# Reading a Nanobody Interface, Swap by Swap

The target is a MarR family winged helix-turn-helix transcriptional regulator from Neptunomonas. Every structure and every effect on binding described here is a structure prediction model's reasonable guess, not a laboratory measurement.

Target, numbered sequentially along the chain: MNIDECIFFSLNSTARKASKFWKQSVSELGVTGVQGLVLHALLEEDQITSVQLGKRVQLDSATMTGVLDRLEQSDLIRRMADIQDRRAVQITLTAAGKEVTEKLQHRLVEANQNYTRNLNDQELKTLKDLLAKL

Starting binder, a nanobody numbered the same way: QVQLVESGGGLVQAGGSLRLSCVVSGSIDDVEEMGWYRQAPGKQRELVAAIDSDDRTTYVDSVKGRFTISKDNAKKTVYLQMNSLKPEDTADYFCNLLEFIVLFYSVWGQGTQVTVSS

In silico complex, binder last:
């Protein structure tokens, strides 16, 4: 089996290309790829704890705290104390954060269409179905 | 596989300076953010300074004006210039790098000890 026939190499190579496309798509909005993912997660589920958010984006707690510090310094998120548990910190989008994240969602629609432009509708459906079986 | 090699720690008197260096082995093409964290005995690891691919920087309030993070992409190195050191800066300092390949991966160095004597 040569390397081009190996499914692990093919998946990792394809995922790297997708990640570069994602990073370029979000960088035009003035955020890094990780910042874009965090903002997107908060738009889907606002006011979650730093721990819950870290689990969702698969980052360790120290790294997650650092990413949140950077987003807060940019005025894109706000930390809030949980009324029921004073030691719990919830993360929410600011007005500016919501605006950036909504532009990100619109950009993601365009990015998906552009990234898959070499596939027809049937090929894309088949690809998604096959990926789901893995 | 990316690895981080830290240097520049040591013993220094209060008011002194140190410069930490972190050399990245491997490709930096996928690196999103690099930074310095510290951990004092009995405390959790905390962000000290970070720099992203667009050179945007972040500092914890206690070091603003005293510490400067910078990077040299040609040397694959991130620096932390620490001036006006105080005993409360005593900690293990860790280089951290966040890359995006398939998922986000946090990579840590082994740490370098900084001790500030009064």
């Amino acid at each position: 089996m040569n390397i081009d026939e190996c499914i692990f190499f093919s998946l990792n190579s394809t995922a790297r290309k997708a990640s570069k496309f994602w990073k370029q798509s979000v960088s035009e909005l003035g955020v890094t790829g990780v910042q874009g993912l965090v903002l997107h997660a908060l738009l889907e589920e606002d006011q979650i704890t730093s721990v819950q958010l870290g689990k969702r984006v698969q980052l360790d707690s120290a790294t997650m705290t650092g990413v949140l510090d950077r987003l807060e310094q940019s005025d894109l998120i706000r930390r809030m104390a949980d009324i029921q548990d004073r030691r719990a910190v919830q993360i929410t989008l600011t007005a500016a954060g919501k605006e950036v994240t909504e532009k990100l969602q619109h950009r993601l629609v365009e990015a998906n269409q552009n990234y898959t432009r070499n596939l027809n509708d049937q090929e894309l459906k088949t690809l998604k179905d096959l990926l789901a079986k893995l | 596989q990316v690895q981080l090699v830290e240097s520049g720690g040591g013993l220094v008197q209060a008011g002194g300076s140190l410069r930490l260096s972190c050399v990245v082995s491997g490709s930096i093409d996928d690196v999103e953010e690099m930074g310095w964290y510290r951990q004092a005995p009995g405390k959790q690891r905390e962000l000290v300074a970070a720099i992203d691919s667009d050179d945007r920087t972040t500092y914890v309030d206690s070091v603003k004006g005293r510490f400067t993070i910078s990077k040299d992409n040609a040397k694959k190195t991130v620096y932390l210039q620490m001036n006006s050191l105080k005993p409360e800066d005593t900690a293990d300092y860790f280089c951290n790098l966040l890359e995006f390949i398939v998922l986000f991966y946090s990579v840590w160095g082994q740490g370098t000890q900084v001790t500030v004597s009064s």

## Design 1: Glu33Trp

I'm planning to introduce Glu33Trp into the starting binder, which is the current lead. What happens to binding? Glu33 is an acidic residue in CDR1, the nanobody's first binding loop. The model can't settle how this lead sits on the target, so the contacts of Glu33 are unknown.

Prediction: Binding decreases, and the current lead stays. Trp33 has no settled placement either, so contacts can't explain the drop. One inference is that the large ring is too bulky for this spot.

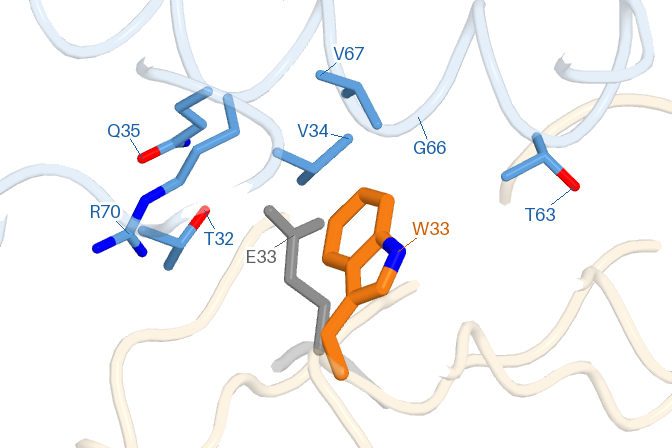
Close-up of Glu33Trp, with the old side chain in gray, the new one in orange and target residues, including Thr32, Gln35 and Arg70, in blue. Dashes in these pictures mark polar contacts in a single prediction; the description keeps to bonds found in a majority of the models.

## Design 2: Asp30Gln and Asn96Tyr

Does the pair Asp30Gln and Asn96Tyr help or hurt? Asp30 is in CDR1 and Asn96 is at the start of CDR3, the third binding loop. Neither has a dependable contact in the current lead, whose placement is still unresolved.

Prediction: It hurts, and the lead is unchanged. The new residues aren't placed with confidence. Gln30 gives up a negative charge and Tyr96 adds bulk, and either could plausibly cost binding. Made together, the swaps can't be told apart.

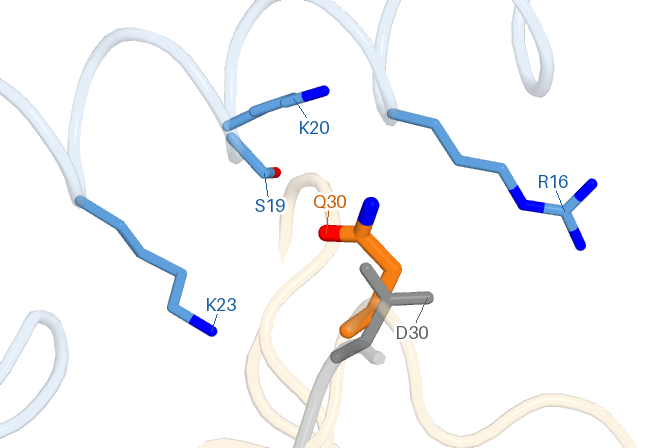
Close-up of Asp30Gln, with target residues Arg16, Ser19, Lys20 and Lys23.

## Design 3: Leu98Tyr

Would Leu98Tyr be a step backward for this binder? Leu98 is a greasy residue in CDR3. What it touches in the current lead is unknown, because the model offers no reliable placement.

Prediction: Yes, binding worsens, and the lead holds. Tyr98 brings no clear placement. Tyrosine is larger than leucine and carries a polar hydroxyl, so a poorer fit is a reasonable inference, though no contact confirms it.

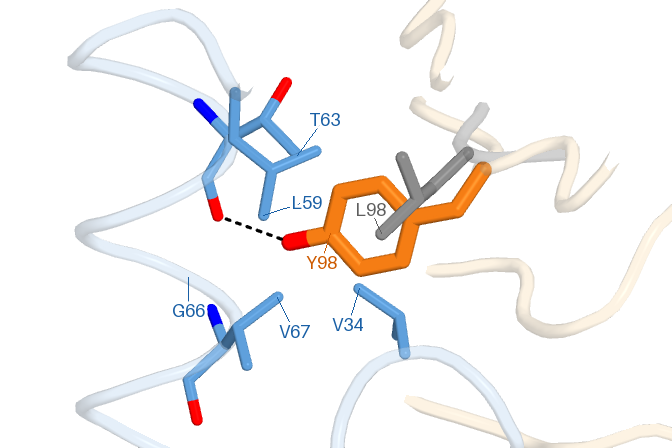
Close-up of Leu98Tyr, with target residues Val34, Leu59, Thr63, Gly66 and Val67.

## Design 4: Phe100Leu

I'm planning to introduce Phe100Leu. What happens to binding? Phe100 is an aromatic residue in the middle of CDR3, and its partners in the current lead can't yet be read from the model.

Prediction: Binding stays put, so the lead is not replaced. Leu100 is no better resolved. Both side chains are greasy, which may be why the model is indifferent to losing the ring.

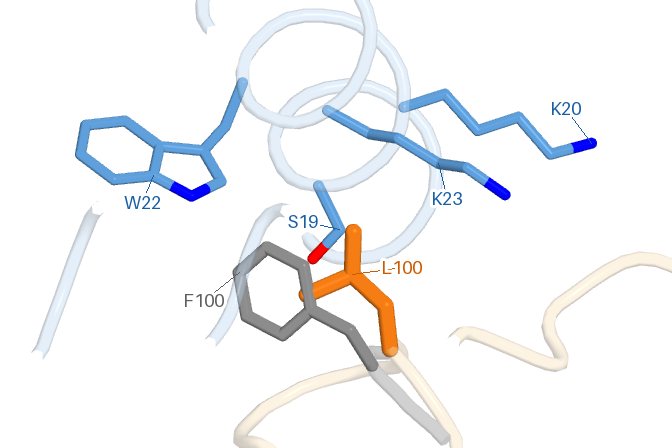
Close-up of Phe100Leu, with target residues Ser19, Lys20, Trp22 and Lys23.

## Design 5: Arg56Gln

Does Arg56Gln help or hurt? Arg56 is a long, positively charged residue in CDR2, the second binding loop. Its contacts in the current lead are again undetermined.

Prediction: It hurts, and the lead stays as it is. Gln56 is shorter and uncharged, so lost reach or lost charge could be to blame. With no trustworthy placement before or after, the model can't say which.

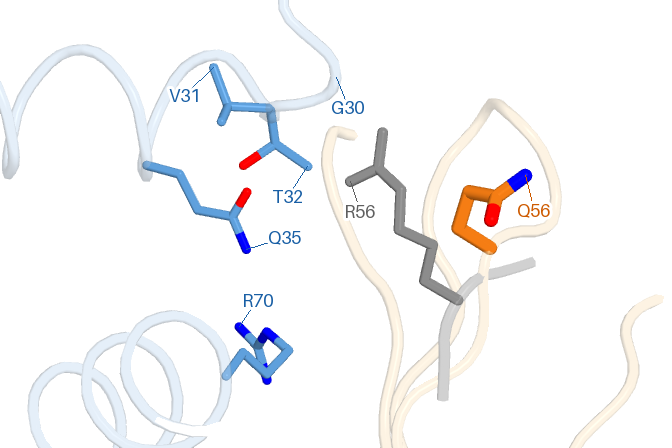
Close-up of Arg56Gln, with target residues Gly30, Val31, Thr32, Gln35 and Arg70.

## Design 6: Glu33Asp and Asp52Ser

Would Glu33Asp together with Asp52Ser be a step backward for this binder? Glu33 is in CDR1 and Asp52 in CDR2. Both are acidic, and neither has a settled contact in the current lead.

Prediction: Yes, binding worsens, and the lead remains. Asp33 keeps the charge but is shorter, while Ser52 loses its charge altogether. Either change could weaken the fit. The contacts are unresolved, and the pair doesn't show which swap matters.

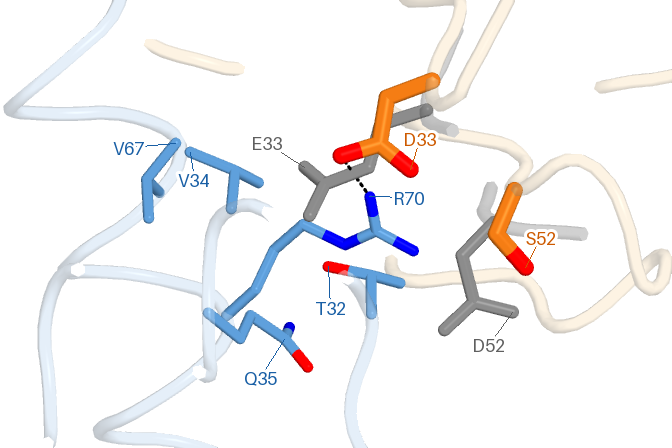
Close-up of Glu33Asp and Asp52Ser, with target residues Thr32, Val34, Gln35, Val67 and Arg70.

## Design 7: Leu98Ile

I'm planning to introduce Leu98Ile. What happens to binding? This is the CDR3 position seen in Design 3. The lead's Leu98 still has no defined partners on the target.

Prediction: Binding increases, and this design becomes the current lead. Ile98 now has a readable placement, nestled against the target's Val34 and Thr63. Isoleucine is as greasy as leucine but differently branched, so a better shape match is the likely reason.

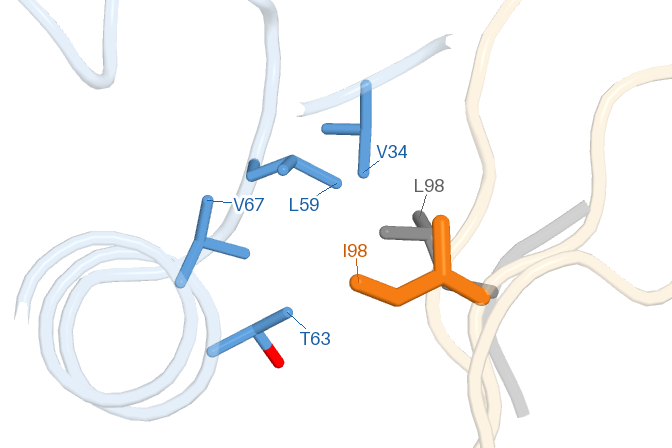
Close-up of Leu98Ile, with target residues Val34, Leu59, Thr63 and Val67.

## Design 8: Ala50Trp and Ile101Met

Does the pair Ala50Trp and Ile101Met help or hurt? In the current lead, Ala50 in CDR2 lies against the target's Arg70. Ile101 in CDR3 hydrogen-bonds to the target's Ser19 through its own backbone.

Prediction: It hurts, and the lead stays. Both edited positions keep those same contacts, so they don't explain the drop. The changes appear in CDR1: the binder's Glu32 gains a salt bridge with the target's Lys23 but leaves Gly33, and Asp30 loses its salt bridge with Arg16. Which swap is responsible is unclear.

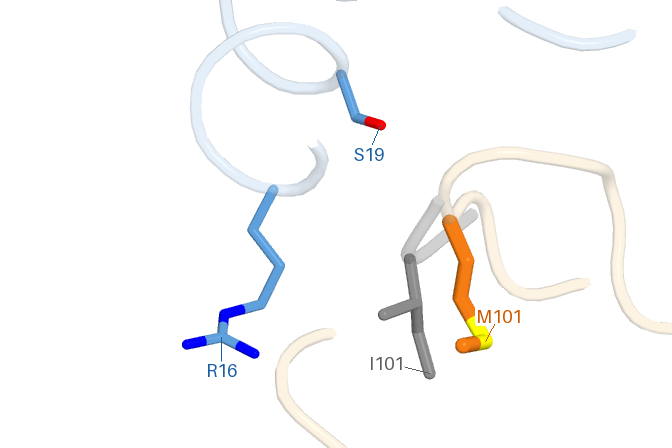
Close-up of Ile101Met, with target residues Arg16 and Ser19.

## Design 9: Asp52Thr and Val102Phe

Would Asp52Thr with Val102Phe be a step backward for this binder? In the current lead, Asp52 in CDR2 touches the target's Thr32 and forms a salt bridge with Arg70. Val102 in CDR3 rests against the target's Ala15.

Prediction: Yes, binding worsens, and the lead is kept. The model loses its grip on where both new residues sit. Thr52 has no charge to pair with Arg70, a plausible cost, but the bulkier Phe102 may contribute too.

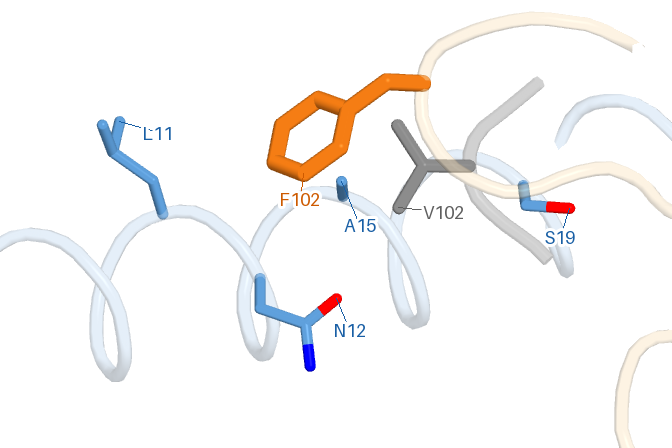
Close-up of Val102Phe, with target residues Leu11, Asn12, Ala15 and Ser19.

## Design 10: Asn96Ile and Phe100His

I'm planning to introduce Asn96Ile and Phe100His together. What happens to binding? In the current lead, Asn96 hydrogen-bonds to the target's Thr63. Phe100 lies against the target's Ser19, Trp22 and Lys23, and its backbone hydrogen-bonds to Lys23.

Prediction: Binding decreases sharply, and the lead is unchanged. Neither new residue has a dependable placement. Isoleucine's side chain can't hydrogen-bond, and histidine is more polar than phenylalanine, so both swaps suit these contacts poorly. Their shares of the loss can't be separated.

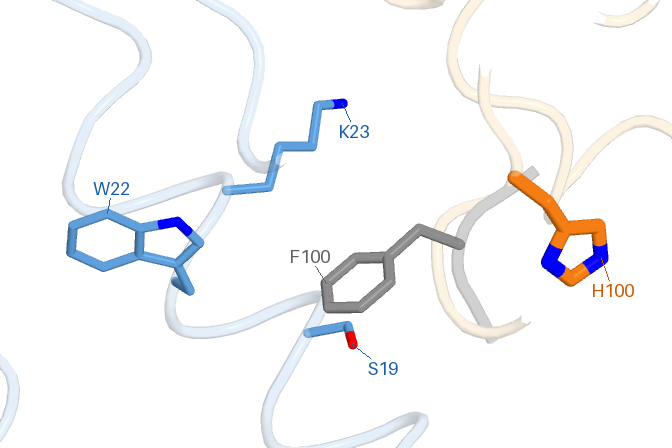
Close-up of Phe100His, with target residues Ser19, Trp22 and Lys23.

## Design 11: Glu32Asp

Does Glu32Asp help or hurt? In the current lead, the side chain of Glu32 in CDR1 hydrogen-bonds to the backbone of the target's Gly33 and Val34, and it also sits against Gly33.

Prediction: It helps, and this design becomes the current lead. Asp32 keeps those bonds and adds contact and a hydrogen bond with the target's Thr32. The backbone of the binder's Val31 also gains a hydrogen bond to Lys23, while Ile98 loses its contact with Val34. The shorter acid probably fits this spot better.

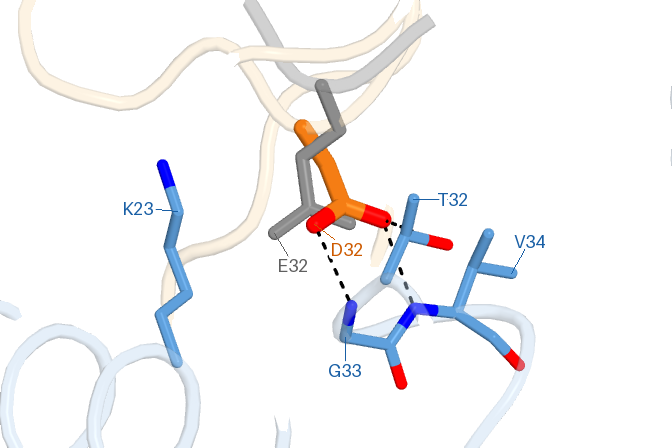
Close-up of Glu32Asp, with target residues Lys23, Thr32, Gly33 and Val34.

## Design 12: Ile101Gly and Phe104Leu

Would Ile101Gly with Phe104Leu be a step backward for this binder? Both positions are in CDR3. In the current lead, Ile101 leans on the target's Arg16, and Phe104 touches Gly33, Val34, Leu37 and Leu59.

Prediction: No, a step forward, and this design becomes the current lead. The backbone of Gly101 hydrogen-bonds to the target's Ser19, and Leu104 keeps Val34 and Leu59. In CDR1, Asp29 now pairs with the target's Arg16, and Asp30 and Asp32 with Lys23; Asp30 gives up Arg16, and Phe100 leaves Ser19. Smaller side chains may simply fit better here, but the two swaps can't be credited separately.

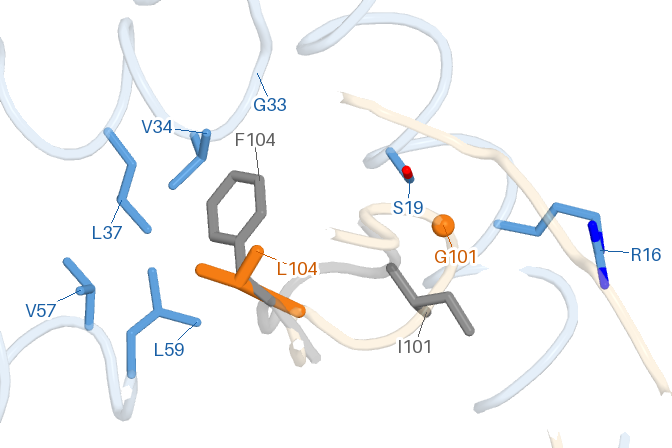
Close-up of Phe104Leu and Ile101Gly, with target residues including Arg16, Ser19, Val34 and Leu59.

## Design 13: Glu33Asn and Val102Ser

I'm planning to introduce Glu33Asn and Val102Ser. What happens to binding? In the current lead, Glu33 forms a salt bridge with the target's Arg70, hydrogen-bonds to Thr32 and Gln35, and touches Val34. Val102 lies against the target's Arg16.

Prediction: Binding decreases, and the lead stays. Asn33 holds no lasting contact, while Ser102 still meets Arg16. Nearby, Ala50 loses Arg70, and Asp32 trades its salt bridge with Lys23 for a hydrogen bond to Thr32. Asparagine may be too short to reach Glu33's partners, though Val102Ser isn't cleared of blame.

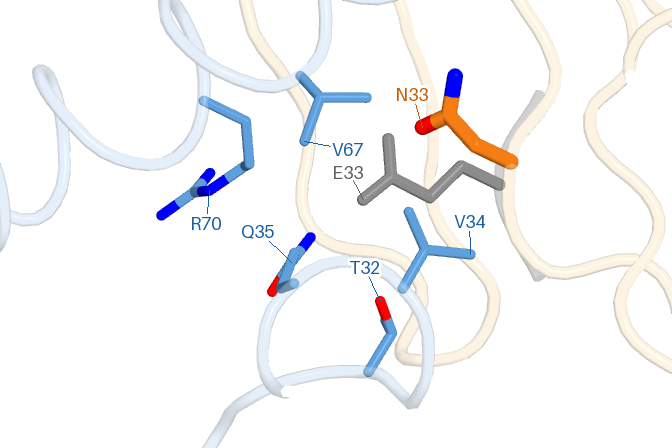
Close-up of Glu33Asn, with target residues Thr32, Val34, Gln35, Val67 and Arg70.

## Design 14: Thr58Asp

Does Thr58Asp help or hurt? In the current lead, Thr58 in CDR2 hydrogen-bonds to the target's Arg70 and touches both Arg70 and Gln73.

Prediction: Neither, so the lead is kept. Asp58 makes a salt bridge with Arg70 but no longer meets Gln73, which looks like an even trade. In CDR1, the three salt bridges listed in Design 12 give way to one between Asp30 and the target's Arg16, with no predicted net cost.

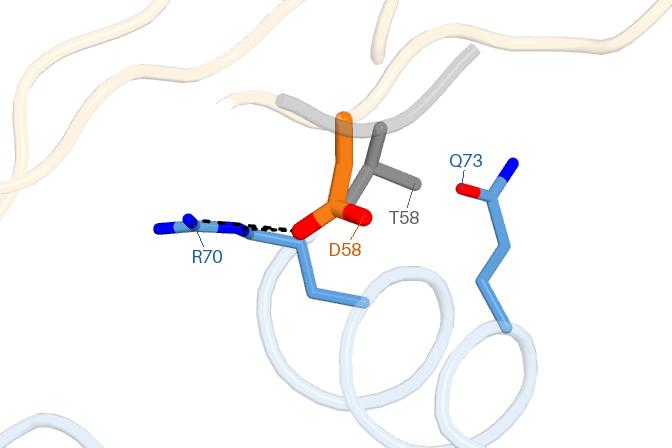
Close-up of Thr58Asp, with target residues Arg70 and Gln73.

## Design 15: Thr57Ile

Would Thr57Ile be a step backward for this binder? Thr57 is in CDR2, and in the current lead it only grazes the target's Arg70.

Prediction: No, more like standing still, and the lead remains. Ile57 makes an equally faint contact with Arg70 and now Gln73. A residue at the margin of the interface probably has little to gain or lose.

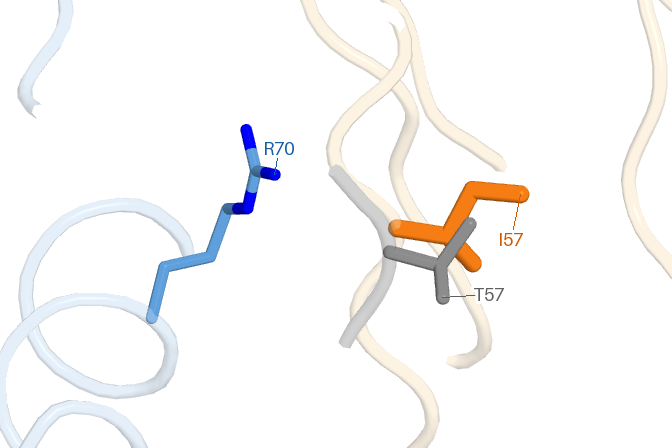
Close-up of Thr57Ile, with target residue Arg70.

## Design 16: Glu33Gln

I'm planning to introduce Glu33Gln. What happens to binding? In the current lead, Glu33 has the contacts described in Design 13: a salt bridge with the target's Arg70, hydrogen bonds to Thr32 and Gln35, and contact with Val34.

Prediction: Binding stays put, and the lead is not replaced. Gln33 loses the salt bridge but hydrogen-bonds to Arg70. Glutamine is about as long as glutamate, so reach may matter more here than charge. Around it, Asp52 adds contact with Arg70, while Ile98 loses Val34.

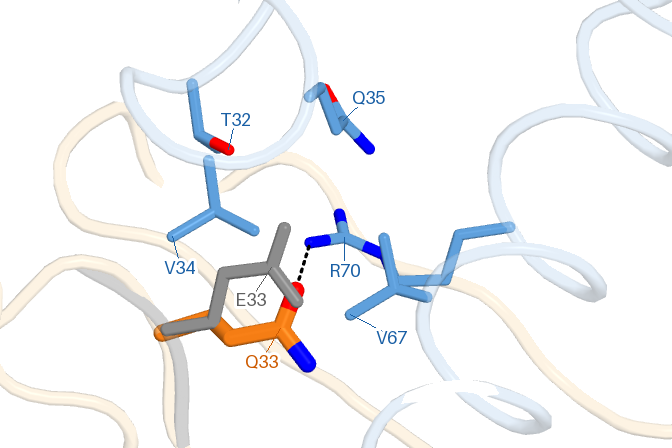
Close-up of Glu33Gln, with target residues Thr32, Val34, Gln35, Val67 and Arg70.

## Design 17: Tyr105Arg

Does Tyr105Arg help or hurt? Tyr105 is near the end of CDR3, and in the current lead it has only a slight contact with the target's Leu59.

Prediction: Neither, and the lead stands. Arg105 has no stable contact with the target. Since Tyr105 contributed so little, there was probably little to lose. The CDR1 salt bridges shift just as they do in Design 14, again without a predicted penalty.

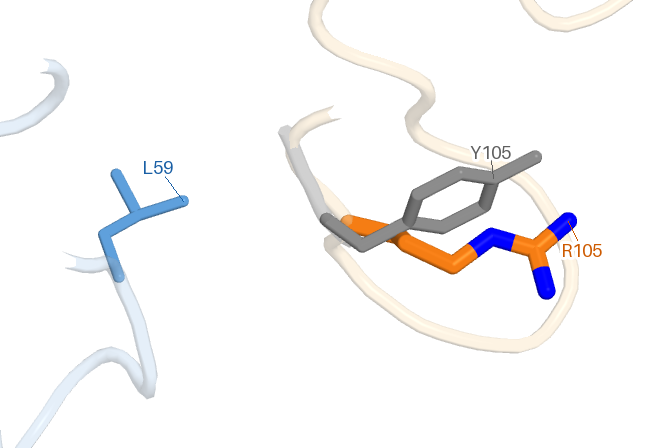
Close-up of Tyr105Arg, with target residue Leu59.

## The overall best

Design 12 is the overall best. It carries Leu98Ile, Glu32Asp, Ile101Gly and Phe104Leu, and its predicted binding is far better than that of the starting binder. The model is moderately confident in its interface.

Final binder: QVQLVESGGGLVQAGGSLRLSCVVSGSIDDVDEMGWYRQAPGKQRELVAAIDSDDRTTYVDSVKGRFTISKDNAKKTVYLQMNSLKPEDTADYFCNLIEFGVLLYSVWGQGTQVTVSS

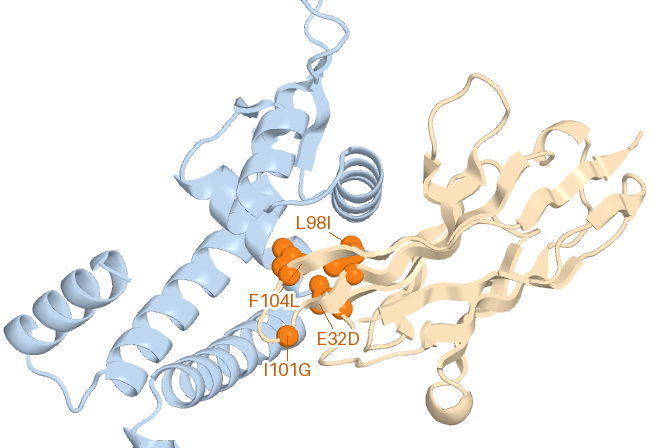
The whole final complex, with the target in pale blue, the binder in pale orange and the side chains that differ from the start as orange spheres.

## What this target wants from a binder

The predictions favor a greasy CDR3 against the target's Val34 and its neighbors. Position 98 wants isoleucine: leucine ranks lower, and tyrosine lower still than leucine. Position 100 wants a greasy side chain near Trp22, Lys23, Val34 and Leu37. Leucine matched phenylalanine there in the starting binder, while histidine appeared in the sharpest loss, alongside a swap at 96. Small residues at 101 and 104 look favorable, but only as a pair.

They also favor acidic residues facing the target's basic patches. Aspartate at 32 beats glutamate. Position 33 needs length: glutamate and glutamine do equally well, tryptophan does worse, and the shorter aspartate and asparagine fared worse in paired designs. Aspartate at 52 faces Arg70, and both designs that removed it lost ground, each with a second swap. The exact pairing of the CDR1 acids with Arg16 and Lys23 seems flexible.

Arginine at 56 is worth keeping, since glutamine alone weakens predicted binding. Asparagine at 96 hydrogen-bonds to Thr63, and replacing it never paid off, though never tested alone. Positions 57, 58 and 105 tolerate the swaps tried, so they offer room to change other properties.

What to avoid is bulk at 33 and 98, short side chains at 33 and, more tentatively, polar ones at 100.